Side-chain substitutions in a nanobody designed against a bacterial DUF6145 family protein

The starting design was a 121-residue nanobody (VHH) modelled against a bacterial protein of the DUF6145 family. Every structure and binding outcome described here came from computation rather than experiment.

Target sequence: MYQDKVTLCGSNAYEKKYYLNPDFSGLPEQIKQELQIACVLFTAEVGGVLTLEFDEEGKLNFVTHVEDNDFFYDEIGSELMIKKLRQEKQDFWESLELYYKIFLLGEDEV

Starting nanobody: QVQLVESGGGMVQPGGSLRLSCAASGFTFSDNHMSWVRRAPGKGPEWVSTIFKAPGLASYAESVEGRFTISRDNAKNTLYLQMNSLKPEDTALYYCAKVDLSSSRIRFQYWGQGTQVTVSS

Backbone model:
């Protein structure tokens, strides 16, 4: 049984800040660095706020948020950039999803 | 035809070390997450460790964390388990497994006969 949404990390271009959920501080440093780089580069290119979160089924979702007064934000371009980021790092995202599922579900059908 | 061939088991005293190997063929090794699972006498299977496709990411059962290290060599299609500070309770038949994500549940697929690890004084 999966739980409610769980934030993994996020990058905010308005505040120029990156956030990693402390529950994931035990991830290897190489992985935490790769997460930060991917998120920060995305918002540096696209603007706005990017949040990575696991849904109740354990899937990793890329959620964007734009402030009401950001008239220059390109929503179509941001969706294309999300698709590109998913495709370019597909193994990385799949690995994080499975890591999260093992953490929640344990050893299903060992 | 998928094949997984485990090796490197043996008899060792408590506190000793062993390194297990698993030679894989018949599938694209680098495209798969891989695991070690063990079966102790009189017990069902116990998940030991998983190494993920993402470089540097692995997870461990609490009972082995800090003592065991999983690794892989994608060029050699080989999975490894370095076991240090071995205890009698680590005595088991060790299998490598391919992680199956085709269903809603995580499943471990076995094709080898395993390699026996025996820790006793």
């Amino acid at each position: 049984m999966y739980q409610d949404k769980v934030t993994l990390c996020g990058s905010n271009a308005y505040e120029k800040k990156y956030y990693l959920n402390p529950d994931f501080s035990g991830l290897p440093e190489q992985i935490k660095q790769e997460l930060q780089i991917a998120c920060v580069l995305f918002t540096a290119e696209v603007g706005g706020v990017l949040t990575l979160e696991f849904d109740e089924e354990g899937k990793l979702n890329f959620v964007t948020h734009v402030e009401d007064n950001d008239f220059f934000y390109d929503e179509i371009g941001s969706e294309l950039m999300i698709k590109k980021l998913r495709q370019e790092k597909q193994d990385f995202w799949e690995s994080l999803e499975l890591y999260y599922k093992i953490f929640l579900l344990g050893e299903d059908e060992v | 035809q998928v094949q997984l061939v485990e090796s490197g088991g043996g008899m060792v005293q408590p506190g000793g070390s062993l390194r297990l190997s698993c030679a894989a063929s018949g599938f694209t090794f680098s495209d798969n997450h891989m695991s070690w699972v063990r079966r102790a006498p009189g017990k069902g299977p116990e998940w030991v460790s998983t190494i993920f496709k993402a470089p540097g990411l692995a997870s461990y059962a609490e009972s082995v964390e800090g003592r065991f290290t999983i690794s892989r060599d994608n060029a050699k299609n080989t999975l490894y388990l370095q076991m240090n500070s071995l205890k009698p309770e680590d005595t088991a038949l060790y299998y490598c497994a391919k992680v199956d994500l085709s269903s809603s549940r995580i499943r471990f697929q076995y094709w080898g006969q395993g390699t026996q690890v025996t820790v006793s004084s």

Residues are numbered sequentially along each chain, not by an antibody scheme. The nanobody sat mainly against a helical stretch of the target, from D91 to I102. In the binder's CDR2, F52 and L57 covered largely nonpolar surface, while K53 formed salt bridges with target D91 and E94. H33 in CDR1 hydrogen-bonded to target E94. CDR3 lay over target L98 and paired its R105 and R107 with target E109, and framework residues V37 and P45 met the target's terminal V110. All substitutions below were made in the binder.

Round 1. L57→Y replaced a CDR2 leucine that nestled among target P28, I31, S95 and Y99. Computed binding went down sharply, and the starting design remained the baseline. The variant could not be placed reliably on the target, perhaps because tyrosine was too long and polar for this niche.

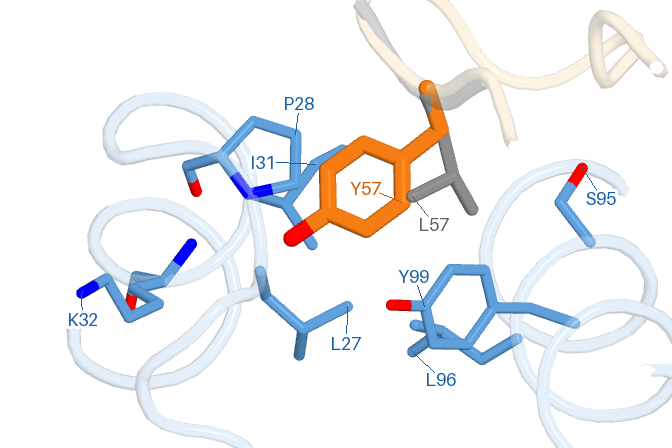
L57→Y laid onto the earlier design's pose near target P28, I31, S95 and Y99, with the old side chain gray, the new one orange and target residues blue. Dashes in these pictures mark polar contacts in a single prediction; the description keeps to bonds found in a majority of the models.

Round 2. H33→F/Q109→E changed the CDR1 histidine that touched target E94, S95 and L98, along with a CDR3 glutamine that had no steady contact. The pair ranked worse and was dropped. Phenylalanine kept those neighbours but lost the hydrogen bond to target E94, and binder L101 also lost touch with that residue. The new glutamate found no lasting partner. The missing hydrogen bond was a plausible cause, though neither substitution was tested alone.

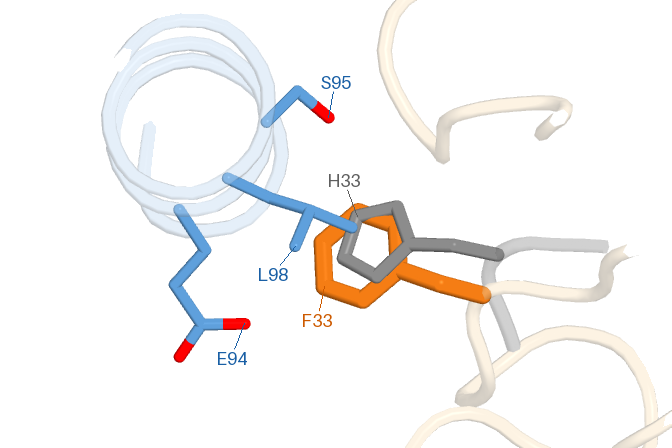
H33→F beside target E94, S95 and L98.

Round 3. A54→T/P55→H altered adjacent CDR2 residues. The alanine rested on target F92 and made a backbone hydrogen bond to target S95, while the proline grazed target Q30 and I31. This variant ranked far worse than the baseline. No dependable complex emerged, so crowding by the branched threonine or a loop reshaped by losing proline could only be suspected.

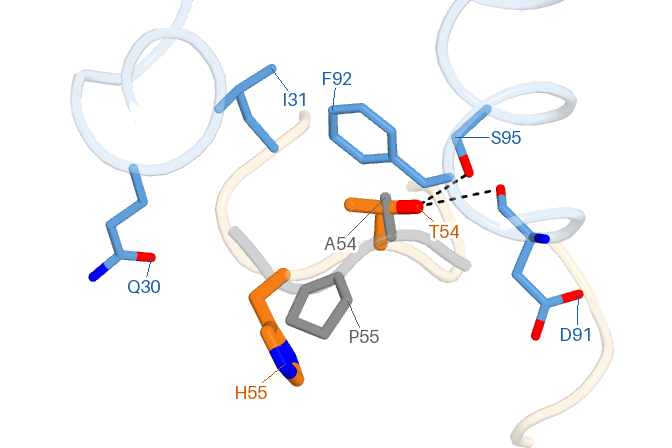
A54→T/P55→H with target Q30, I31, F92 and S95.

Round 4. F52→L/S59→E exchanged the CDR2 ring that spanned target S95, L98, Y99 and I102, and a serine lying against target Y99. Computed binding fell steeply, leaving the baseline unchanged. The binding arrangement became uncertain. Reduced nonpolar coverage, a new charge beside an aromatic ring, or both may have been responsible.

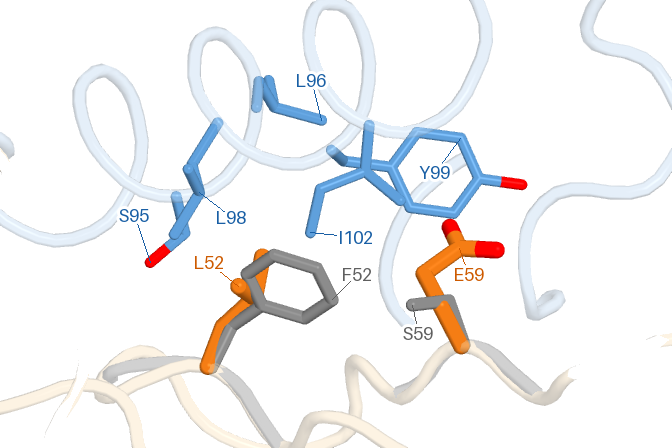
F52→L/S59→E laid onto the earlier design's pose, with target S95, L98, Y99 and I102.

Round 5. F108→E/Y110→F changed two CDR3 aromatics, of which the first leaned on target V110 and the second only brushed it. The result ranked far worse and was set aside. It gave no trustworthy pose, possibly because glutamate brought negative charge toward the target's already acidic tail.

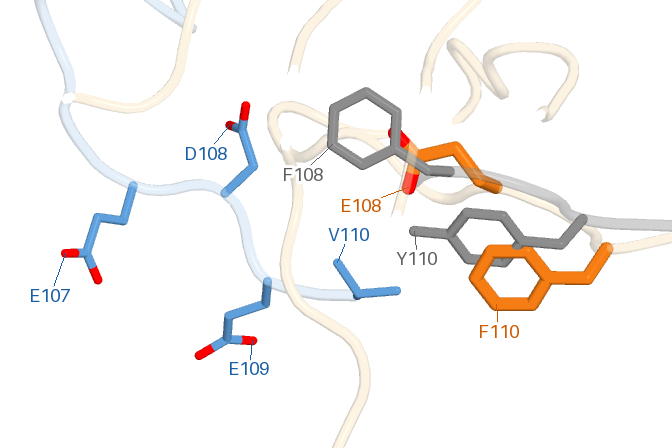
F108→E/Y110→F near target E107, D108, E109 and V110.

Round 6. S59→I put a branched, nonpolar side chain in place of the CDR2 serine next to target Y99. Computed binding dropped a long way, and serine stayed. With no reliable complex to inspect, the simplest inference was a shortage of room, which would also fit the larger glutamate tried in round 4.

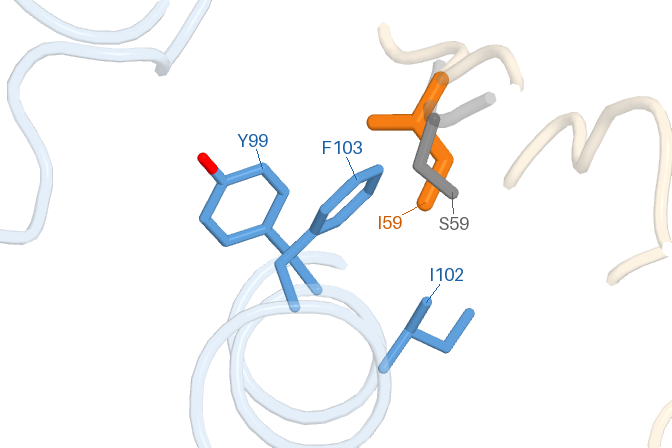
S59→I with target Y99, I102 and F103.

Round 7. F108→I swapped the CDR3 ring on target V110 for an aliphatic side chain. The ranking was essentially unchanged, and the baseline kept phenylalanine. Isoleucine touched target D108 and V110 and made a backbone-to-backbone hydrogen bond with target E109, while binder L101 lost contact with target L98. These changes may have offset one another, and the position apparently tolerated a different nonpolar shape.

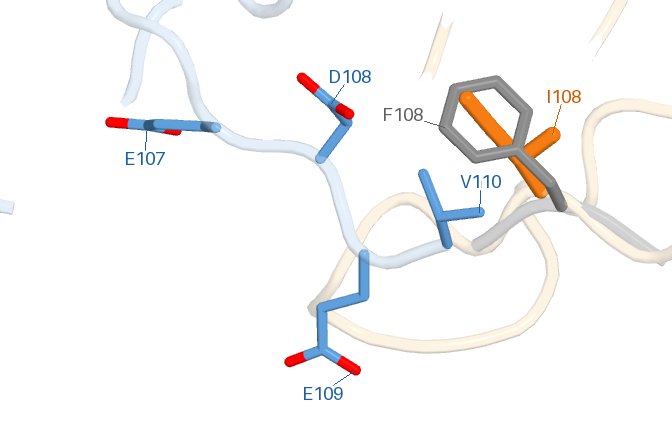
F108→I beside target D108, E109 and V110.

Round 8. S104→G/R105→N replaced a CDR3 serine with no steady contact and the arginine that formed a salt bridge with target E109. Computed binding went up, and this variant became the baseline. Glycine only skimmed target K101, asparagine held no contact, and binder L101 parted from target L98. The contacts did not explain the gain, although glycine may have let the loop adopt a more comfortable turn.

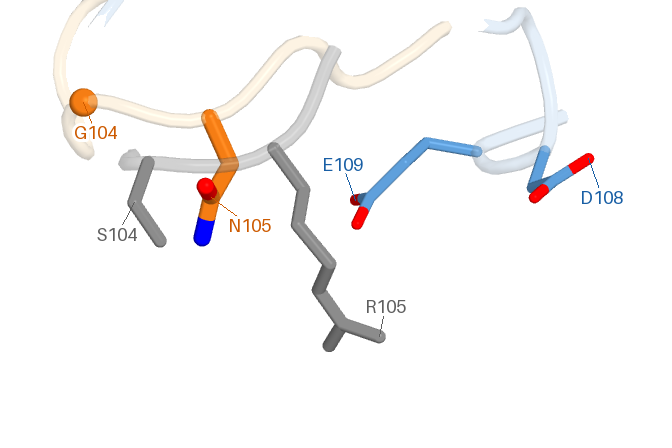
S104→G/R105→N with target D108 and E109.

Round 9. N105→R/I106→P returned arginine in place of the unengaged asparagine and changed a CDR3 isoleucine that lay on target L98 and K101. The pair ranked better and was carried forward. The salt bridge to target E109 reappeared, and proline reached target L105 as well as L98 and K101. Binder G104 gained a backbone hydrogen bond to target K101, binder F108 met target I102, and binder D31 no longer sat close to the like-charged target D91. Proline may have steadied a well-fitting loop, but its share could not be separated from arginine's.

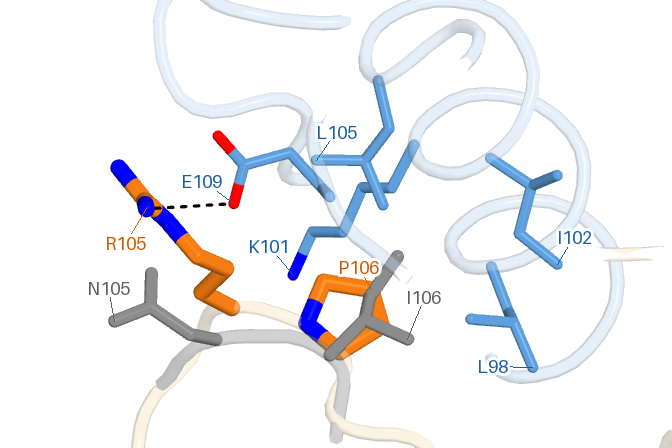
N105→R/I106→P with target L98, K101, L105 and E109.

Round 10. V99→Y/F108→N changed two CDR3 residues, a valine touching target L98 and the phenylalanine then touching target I102 and V110. A large fall in computed binding left the baseline as it was. No convincing placement was found. Tyrosine may have overfilled the valine's space, or asparagine may have been too polar for its neighbours.

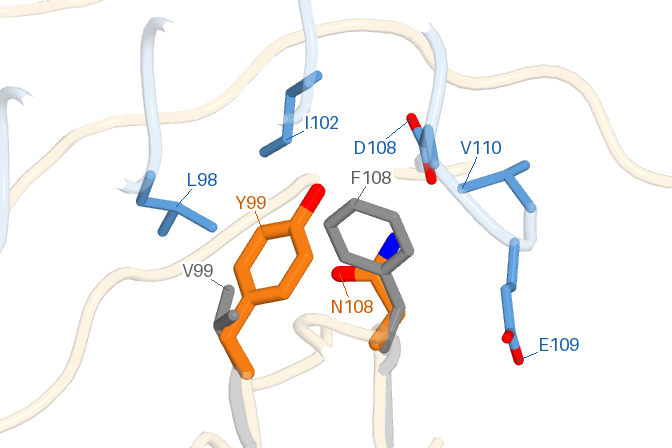
V99→Y/F108→N near target L98, I102 and V110.

Round 11. D100→S removed a negative charge from a CDR3 position with no steady target contact. It ranked better, and serine joined the baseline. The new residue had no lasting contact either, but binder L101 traded target E94 for E97 and L98, and binder P106 added target I102. The effect therefore seemed indirect, perhaps through a resettled loop or less repulsion from an acidic target.

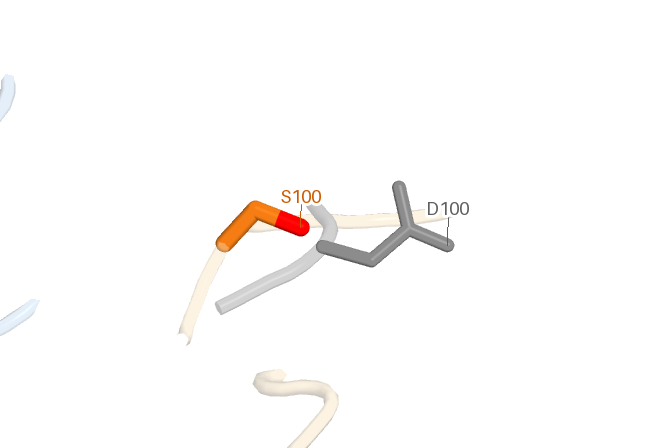
D100→S, with no target residue close enough to be drawn.

Round 12. F52→L, this time alone, shortened the CDR2 side chain that covered target S95, L98, Y99 and I102. Computed binding went down heavily, so phenylalanine was retained. The variant had no dependable pose. Hydrophobicity alone appeared insufficient here, and the broad, flat ring was probably needed to span the helix surface.

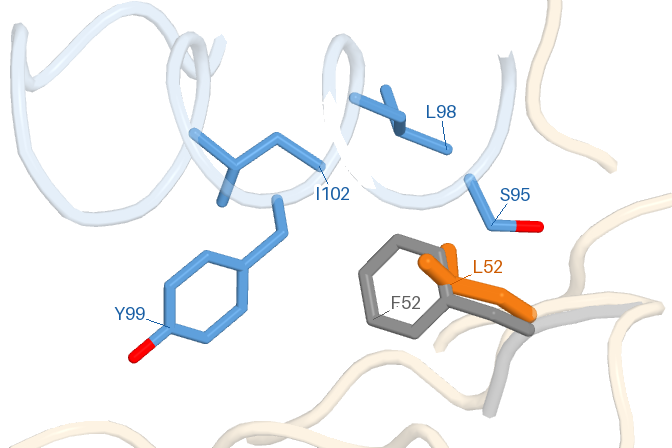
F52→L with target S95, L98, Y99 and I102.

Round 13. T50→W introduced a large aromatic where a CDR2 threonine touched target I102. It ranked far worse and was not kept. The complex could not be modelled with confidence, and tryptophan was probably too bulky for a spot where binder W47 and F52 already met the same target residue.

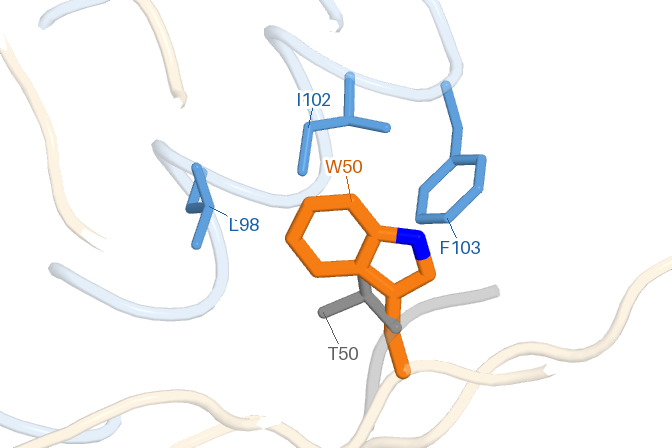
T50→W near target L98, I102 and F103.

Round 14. H33→R/F52→T replaced the CDR1 hydrogen-bond partner of target E94 and the CDR2 ring on target Y99 and I102. Both had also touched target S95 and L98. Computed binding fell far below the baseline, and no reliable pose remained. Loss of the ring could have sufficed, judging from round 12, so arginine's own effect stayed unknown.

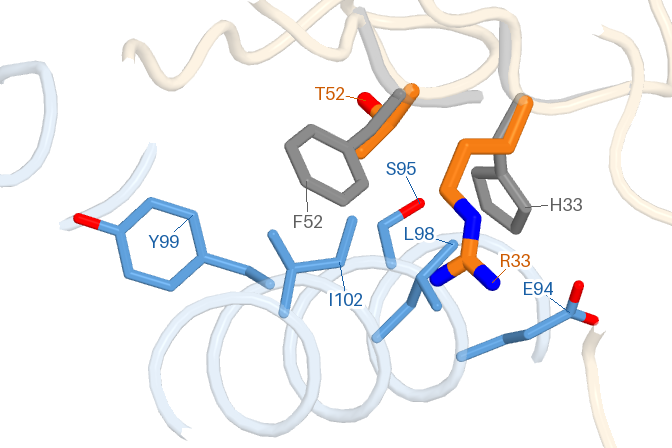
H33→R/F52→T laid onto the earlier design's pose, with target E94, S95, L98, Y99 and I102.

Round 15. L57→F placed a ring in the CDR2 leucine's niche among target P28, I31, S95 and Y99. The variant ranked worse, and leucine stayed. Phenylalanine kept those contacts and added target L27 and L96. Binder W47 and S59 also reached target F103, and binder R105 touched target E107. However, binder H33 lost its hydrogen bond and packing with target E94, and binder T50 left target I102. The extra bulk seemed to shift the nanobody away from more valuable contacts, consistent with the result for tyrosine in round 1.

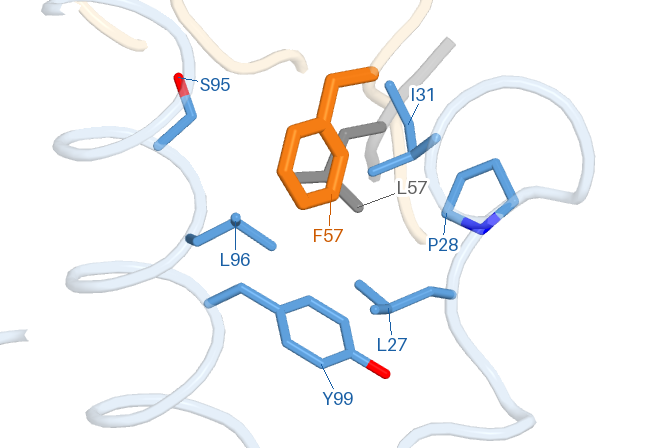
L57→F among target L27, P28, I31, S95, L96 and Y99.

Round 16. P106→L/F108→Y changed the CDR3 proline that contacted target L98, K101, I102 and L105, and the phenylalanine now resting on target L105 and V110. Computed binding went down greatly, and the pair was discarded. Leucine retained only target L98 and I102, tyrosine lay against target E109 and V110, and binder S59 lost target Y99. Giving up target K101 and L105 may have contributed, though either substitution could have driven the decline.

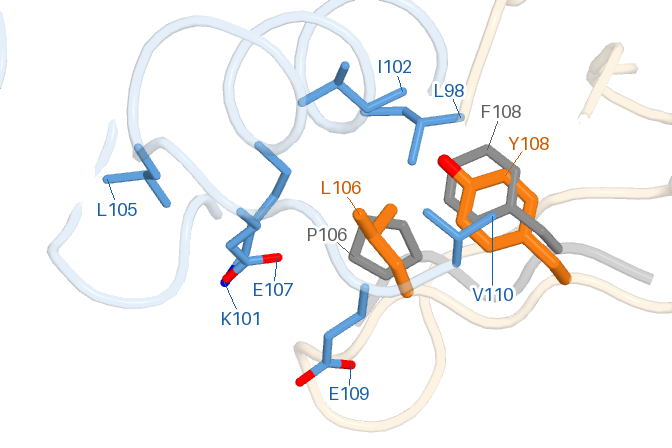
P106→L/F108→Y with target L98, K101, I102, L105, E109 and V110.

The best design overall was the baseline set in round 11. It carried D100→S/S104→G/I106→P, with binder position 105 back at its original arginine. It ranked far better than the starting design, and its interface was predicted with confidence.

Final nanobody: QVQLVESGGGMVQPGGSLRLSCAASGFTFSDNHMSWVRRAPGKGPEWVSTIFKAPGLASYAESVEGRFTISRDNAKNTLYLQMNSLKPEDTALYYCAKVSLSSGRPRFQYWGQGTQVTVSS

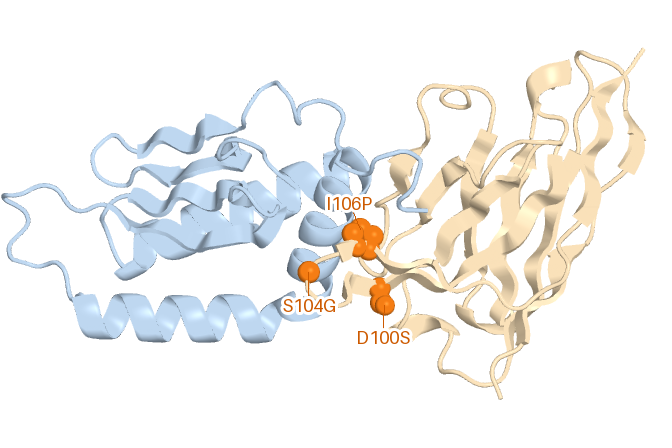
The whole final complex, with the target pale blue, the binder pale orange and the side chains that differ from the start as orange spheres.

Against this target, the predictions favored a close-fitting, mostly nonpolar binder face with polar contacts at its edge. At the centre, they favored aromatic F52 over target L98, Y99 and I102, the moderate bulk of L57 beside target P28 and I31, and small side chains at binder positions 50 and 59. Binder H33 supplied a hydrogen bond to target E94. Binder K53, which was never varied, paired with target D91 and E94.

In CDR3, the predictions favored neutral S100 and the combination of G104, R105 and P106, which engaged target K101, L105 and E109, although the salt bridge did not appear essential. Binder position 108 accepted either phenylalanine or isoleucine against target V110, whereas every variant with a more polar residue there ranked far worse, always alongside a second substitution. The clearest changes to avoid were removing the ring at binder position 52 and adding bulk at 50, 57 or 59, even when a larger side chain made new contacts.